# Designing a minibinder for an HxlR family transcriptional regulator from Bacteroidota

Target sequence: MIISIFFAYISFWKLVSLKKLIVKSGGYRCIFVFIMATKEKMVHEPAACAGRMLAIRDTVELLSGKWKIQIIGTLVFETSMKFMELKRNIPGIGAKMLSKELQELEINQLITRTVCDTKPITVEYKITPYGLTLEPIIAELAVWGSNHRKHLFSTSN

Starting binder sequence: GKKERRELLAIDVDLFMSGAIAFLGSDDDKDLDEFTDDFVKDEDFTEKQKKLFHEIARLMKKTYREAFTDEDYDDETEEREKKELDRLLKEILA

The predicted pose of the binder on its target:
């Protein structure tokens, strides 16, 4: 009973049921595996001009931790990646932490898993169109961080 | 307590299965074994639990590959593999 409500258990058996869509060609086709997020964390928005700081706080909370911005930035740049490719591109992340971060990003609709009918069949992580709206933010973080590093090195005479 | 530890283990099992899905399509087990080994390292899993993580991963891969590559994969085979996976999941959570 409890096992049947696992996010991954449901996802796994949905993948098994997709065989009809994969059988078709020698070329590849990618199939989105989209998992509905829970609505438990809906934010109450007060009306008014003071909402900018609440919106900033919500964004920071969503992107919190060491890894989510790095994962998103990597997938914005690379378009899609397999799990171990992504792990190699983020030094220091372990498989458990990467699995956790990917699951959270998927629940928030920022990324999706795709099943590609290559030989062998592959599963890749891809940024969603919604997740791509973070690209300008990631780009500005990179510019600021690069300039900050230059600032510190130029003052360390 | 004991109930909290069991709930944390269930979260770990779910995260494990979620990550393992990415490796089910390959022709050999190397990447899946590497993922599993990395997942369980530096954790307080028992040797029995580590063995069960490997067994769960291998069964998931077997099921996935048969379903995606064998046009004659039938409901009886799927039912049998689903029962076996459920047994392993109950055992690791016990």
């Amino acid at each position: 009973m409890i096992i049947s409500i696992f996010f991954a258990y449901i996802s796994f058996w949905k993948l098994v049921s997709l065989k009809k869509l994969i059988v078709k060609s020698g070329g590849y086709r990618c199939i989105f595996v989209f998992i509905m997020a829970t609505k438990e964390k809906m934010v109450h928005e007060p009306a008014a001009c003071a909402g900018r700081m609440l919106a900033i706080r919500d964004t920071v909370e969503l992107l919190s931790g060491k890894w989510k911005i790095q994962i998103i930035g990597t997938l914005v740049f690379e378009t899609s990646m397999k799990f171990m490719e992504l792990k190699r591109n983020i030094p220091g992340i372990g498989a458990k932490m990467l699995s956790k971060e990917l699951q959270e990003l998927e629940i928030n609709q920022l990324i999706t898993r795709t099943v590609c009918d290559t030989k062998p069949i592959t599963v890749e992580y891809k940024i969603t169109p919604y997740g791509l709206t973070l690209e300008p933010i990631i780009a500005e973080l990179a510019v600021w961080g690069s300039n900050h590093r230059k600032h510190l090195f130029s003052t360390s005479n | 307590g004991k109930k909290e530890r069991r709930e944390l283990l269930a979260i770990d099992v779910d995260l494990f299965m979620s990550g393992a899905i990415a490796f089910l399509g390959s022709d050999d087990d190397k990447d899946l074994d590497e993922f599993t080994d990395d997942f369980v390292k530096d954790e307080d899993f028992t040797e029995k639990q580590k063995k069960l993580f490997h067994e769960i991963a291998r069964l998931m891969k077997k099921t996935y590959r048969e379903a995606f590559t064998d046009e004659d994969y039938d409901d009886e085979t799927e039912e049998r593999e689903k029962k076996e996976l459920d047994r392993l999941l109950k055992e690791i959570l016990a």

All structures and binding outcomes here are computed, not measured in the lab.

## Step 1

Q: How does the binder variant M17F/I21V stack up against the starting design?

A: Behind it in predicted binding. Both positions are in helix 1, where M17 only grazes target A8 and Y9, while I21 rests against target S11, F12, L15 and R113. The variant has no reliable pose, so neither substitution can be singled out. The starting design stays.

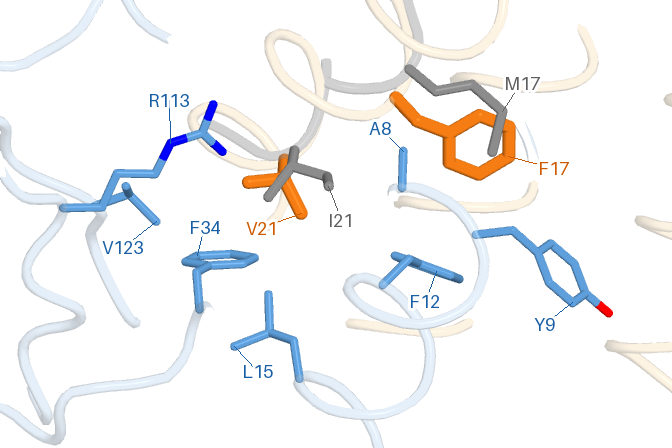
I21V and M17F near target A8, Y9, F12 and R113, with old side chains gray, new ones orange and target residues blue. These views use one predicted model apiece and draw its polar contacts as dashes; the text counts only contacts that most of the models share.

## Step 2

Q: Does M17W change how well the binder holds the target?

A: Yes, the predicted hold is reduced. Again no dependable pose emerges. Both variants with an aromatic ring here fall behind, so the space beside target A8 and Y9 may suit a slimmer side chain. M17 stays.

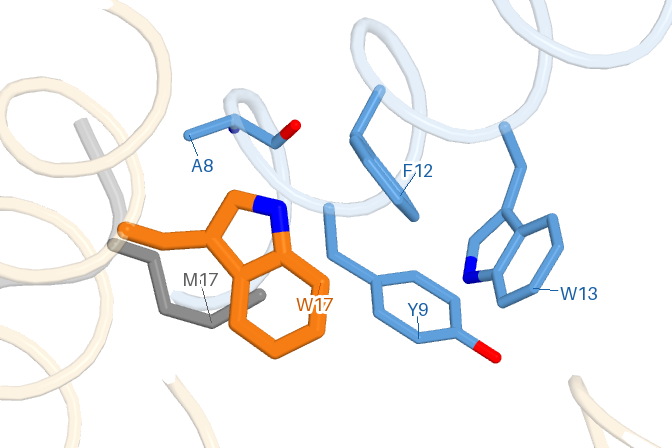
M17W beside target A8, Y9, F12 and W13.

## Step 3

Q: Is F23V/D31E good or bad news for binding?

A: Good news: predicted binding rises. In helix 1, the smaller V23 keeps phenylalanine's contacts with target F83 and M84. In helix 2, D31 has no steady partner, whereas E31 lies against target M84 and forms a salt bridge with R88. Glutamate's extra reach plausibly helps, though the substitutions are not tested separately. Both carry forward.

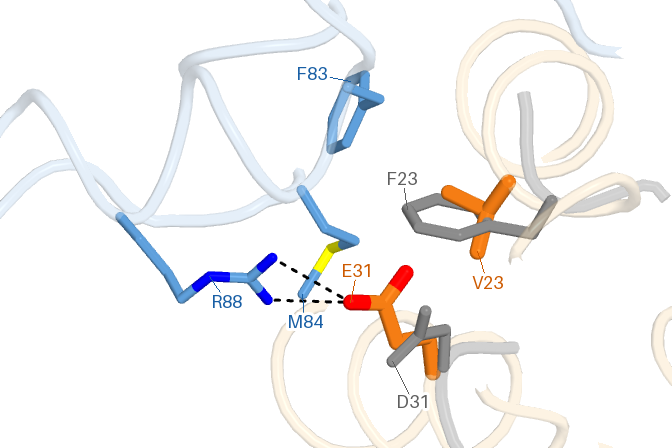
F23V and D31E with target F83, M84 and R88.

## Step 4

Q: Does D12F/I21E/E81K affect how the binder binds?

A: It seems to: predicted binding weakens sharply. In helix 1, F12 still touches target K96 but cannot form aspartate's salt bridge. E21 gains hydrogen bonds and a salt bridge to target R113, yet puts a charge beside hydrophobic target F12 and L15. Either could be costly. Position 81, in helix 4, only brushes target W13 before and after. None is kept.

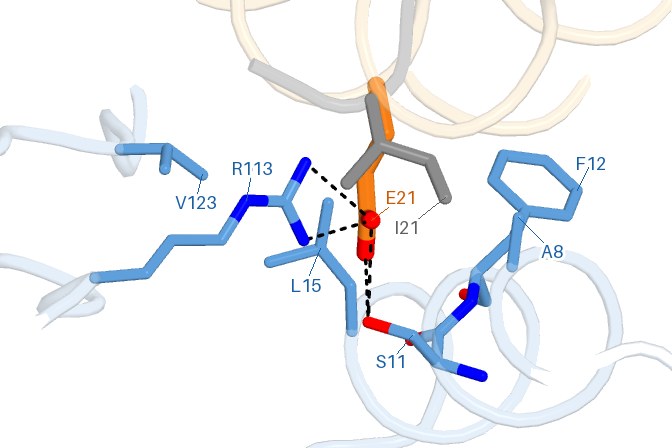
I21E among target S11, F12, L15 and R113.

## Step 5

Q: Does G25N do anything to binding?

A: Yes, it weakens predicted binding. This loop glycine hardly meets the target, while asparagine touches target I121 and T122 and hydrogen-bonds to the I121 backbone. Elsewhere, binder E34 loses target M84 and binder F68 loses target L15. The loop may need glycine's flexibility more than extra contacts. G25 stays.

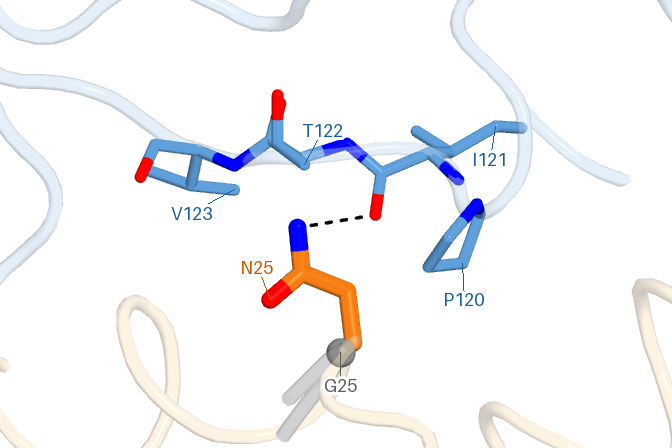
G25N beside target P120, I121 and T122.

## Step 6

Q: Quick check on K82L: gain, loss or wash?

A: A predicted gain. In helix 4, lysine lies against target Y9 and W13. Leucine nestles against target F12 and W13, with a backbone hydrogen bond to Y9. An uncharged, hydrophobic side chain probably suits this aromatic patch better. K82L joins the best design so far.

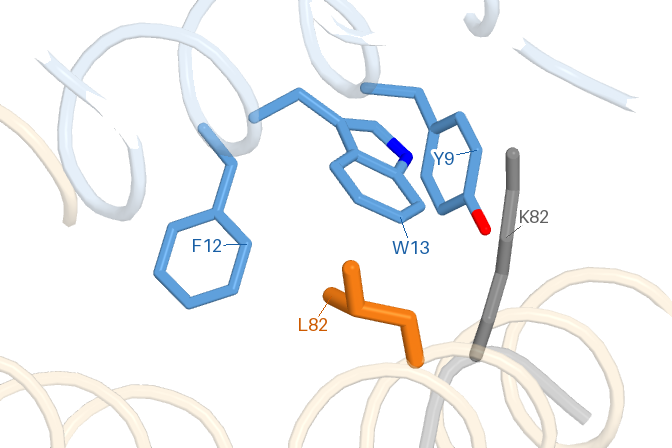
K82L with target Y9, F12 and W13.

## Step 7

Q: How does D12L/F35L/F68L compare with the best design so far?

A: Far behind it in predicted binding. The substitutions remove helix 1's D12 salt bridge to target K96, helix 2's ring against target F83 and A95, and helix 3's ring against target L15 and I121. With no trustworthy pose, their shares of the loss are unknown. All are dropped.

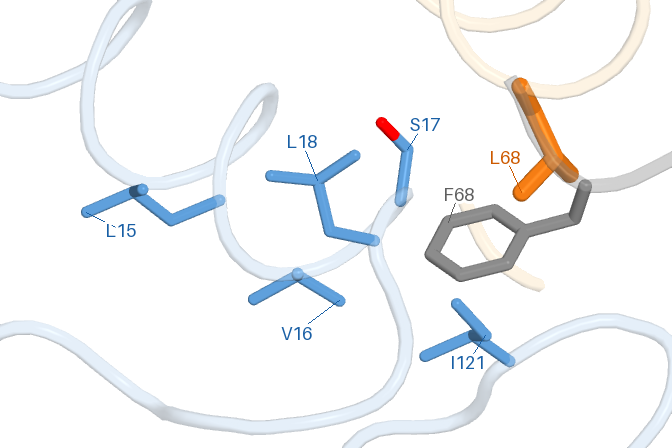
F68L near target L15 and I121.

## Step 8

Q: Does D12E/D14E/F39M alter the binder's hold?

A: Yes, the predicted hold is greatly reduced. E12 keeps the salt bridge to target K96, and M39, in helix 2, keeps phenylalanine's contacts with target A95 and K96. In helix 1, however, E14 loses aspartate's hydrogen bond to target Q103 and its contact with S4. Side-chain length may matter there, but that substitution is not isolated. None carries forward.

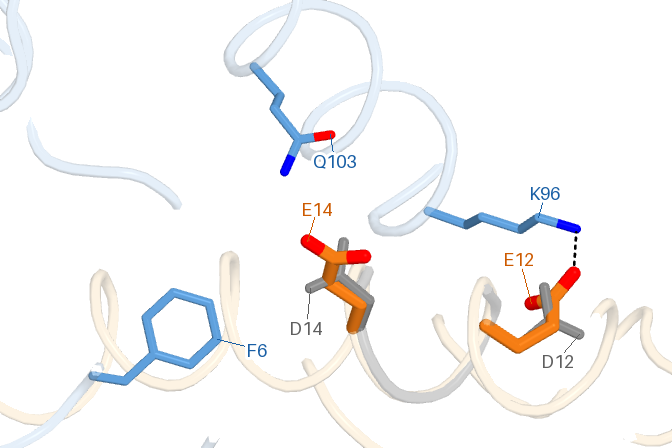
D14E and D12E with target F6, K96 and Q103, the old binder laid onto the new pose.

## Step 9

Q: What is the news for binding with D38Q?

A: Bad news: predicted binding suffers badly. In helix 2, D38 forms a salt bridge with target K87, sits against A95 and hydrogen-bonds to its backbone. Neutral, longer glutamine still touches and hydrogen-bonds to K87, but loses the salt bridge and both links to A95. The site appears to favor a short, negative side chain. D38 stays.

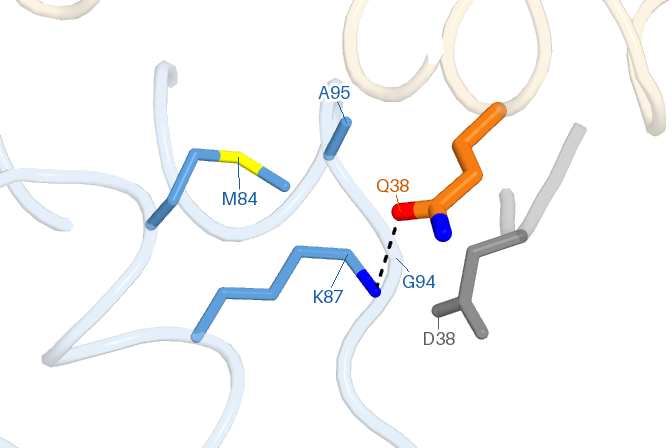
D38Q with target M84, K87, G94 and A95.

## Step 10

Q: Does E31W/F68L/E78F affect binding?

A: It seems to: predicted binding weakens greatly. The pose shifts. W31 lies against target K82, M84 and R88 without glutamate's salt bridge, although binder E34 now pairs with R88. L68 trades target L15 and I121 for K19. In helix 4, F78 touches target W13, as glutamate does. The changes at 31 and 68 are plausible causes, but cannot be separated. All are discarded.

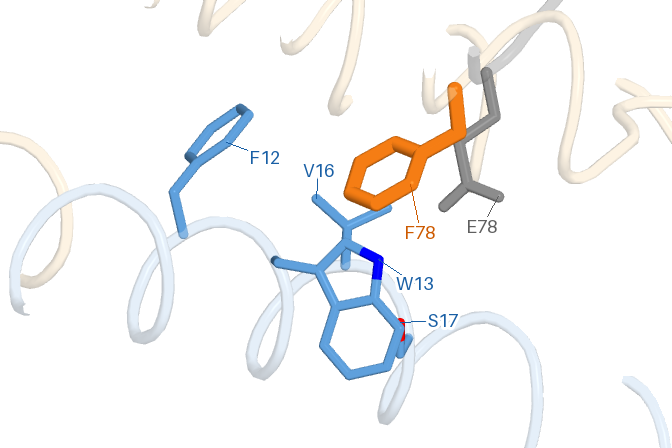
E78F near target F12, W13 and V16.

## Step 11

Q: Does F35V/F68M/E78Y make any difference to binding?

A: Yes, it severely weakens predicted binding. The rings facing target F83 and A95 (position 35) and target L15 and I121 (position 68) are gone, and tyrosine replaces the glutamate by target W13. No reliable pose is available to explain the result. The best design so far is unchanged.

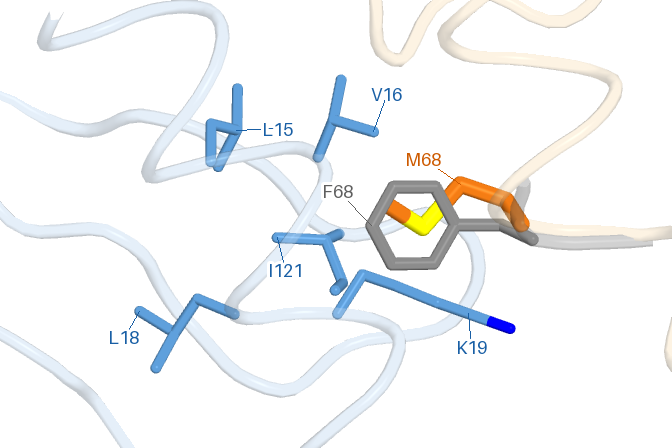
F68M near target L15, K19 and I121.

## Step 12

Q: M17L/S18D/F45Y: gain, loss or wash?

A: A predicted gain. The pose shifts, and in helix 1, L17 meets target I10, W13 and K14, where methionine meets A8. D18 keeps serine's backbone hydrogen bond to target R113, adding a salt bridge to K14 and a hydrogen bond to Q103. In a loop where F45 has no steady partner, tyrosine's hydroxyl allows a hydrogen bond to target K96. Each could contribute, and all three carry forward.

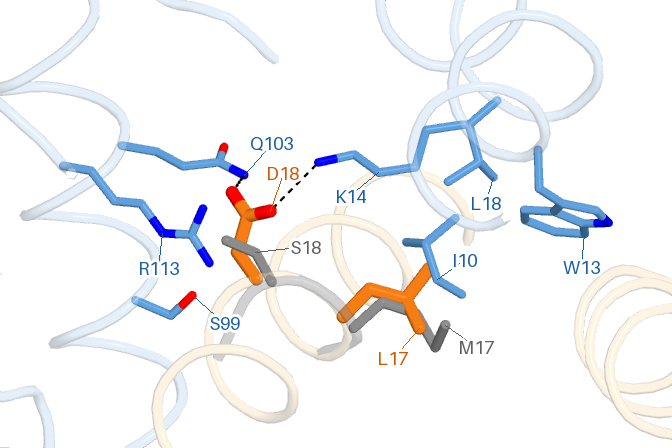
S18D and M17L with target I10, W13, K14, Q103 and R113, the old binder laid onto the new pose.

## Step 13

Q: Where does L17H/G19E/L85R stand against the best design so far?

A: Far behind it in predicted binding. Polar histidine replaces the leucine against target I10 and W13, glutamate replaces a helix 1 glycine just short of target F83 and S99, and arginine replaces a helix 4 leucine on target Y9. Crowding or buried polar groups could be responsible, but there is no dependable pose to check. None is kept.

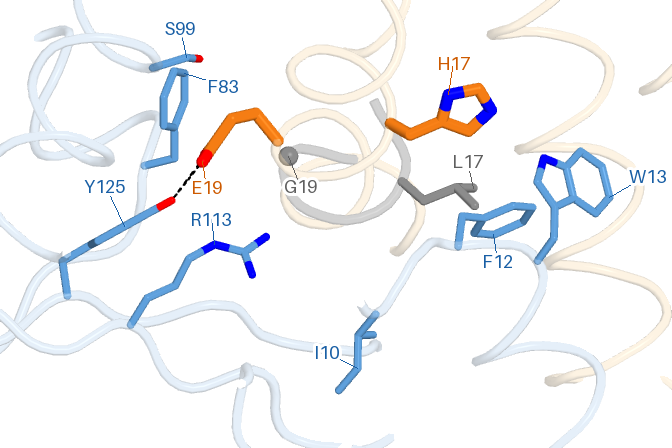
G19E and L17H near target I10, W13, F83 and S99.

## Step 14

Q: Does F35M change the binder's hold?

A: No, the predicted hold is about the same. Methionine keeps phenylalanine's contacts with target F83 and A95 and adds M84, while the pose shifts and helix 1 loses some contacts. A sizeable hydrophobic side chain seems sufficient here, even without a ring. With no clear gain, F35 stays.

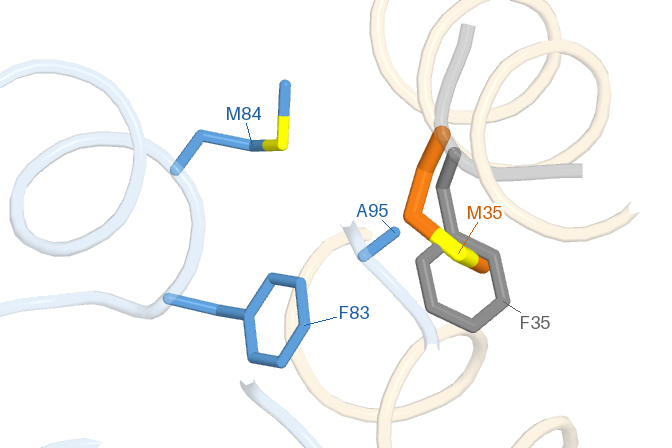
F35M with target F83, M84 and A95.

## Step 15

Q: Is L17M/F35P/Y64F good or bad news for binding?

A: Bad news: predicted binding falls steeply. Position 17 reverts to methionine, and proline, which often disrupts helices, replaces the ring against target F83 and A95. In helix 3, Y64 touches target I3 and I121 and hydrogen-bonds to the I121 backbone; phenylalanine lacks its hydroxyl. No credible pose emerges, so the cause remains open. All are dropped.

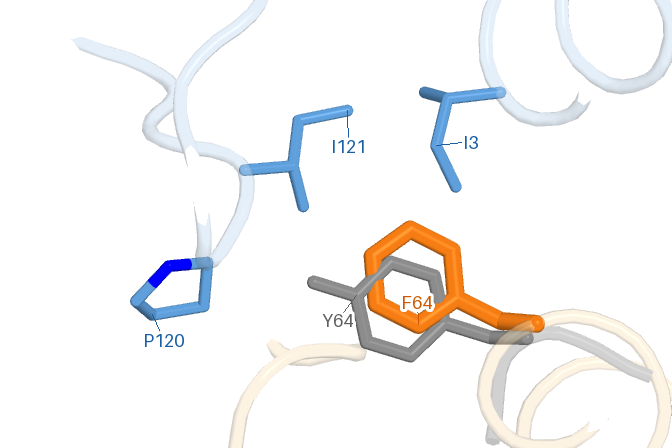
Y64F near target I3, P120 and I121, the variant laid onto the earlier design's pose.

## The final design

The best design overall comes from step 12 and carries M17L/S18D/F23V/D31E/F45Y/K82L. Its modelled interface is confident, and it is predicted to bind far better than the start.

Final binder sequence: GKKERRELLAIDVDLFLDGAIAVLGSDDDKELDEFTDDFVKDEDYTEKQKKLFHEIARLMKKTYREAFTDEDYDDETEERELKELDRLLKEILA

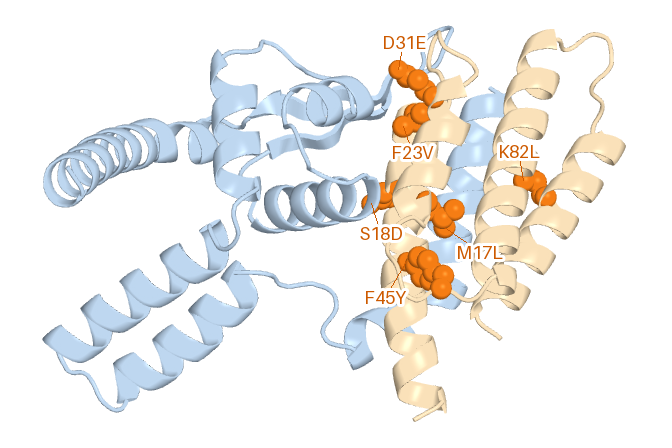
The whole final complex, target pale blue and binder pale orange, with side chains that differ from the start as orange spheres.

## What this target wants

The predictions favor acidic binder residues facing the target's positive charges: D38 at K87, E31 at R88, D12 and E43 at K96, and D14 and D18 at K14. D38 has the clearest support, because it is tested alone. Binder tyrosines add hydrogen bonds, Y45 to target K96 and Y64 to the target I121 backbone.

They also favor hydrophobic side chains on the target's nonpolar patches: binder L82 and L85 at target Y9, binder L17 at target I10 and W13, and binder V23 with phenylalanine or methionine at 35 against target F83. Binder F68, finally against target I3, K119 and P120, is replaced only in losing combinations, so its own importance is uncertain.

Single substitutions argue against tryptophan at binder position 17, asparagine at 25 and glutamine at 38. Combined substitutions suggest, less firmly, avoiding the loss of short acids at 12 and 14, new charges at 19, 21 and 85, and smaller side chains or proline at 35. Extra contacts alone do not guarantee better predicted binding.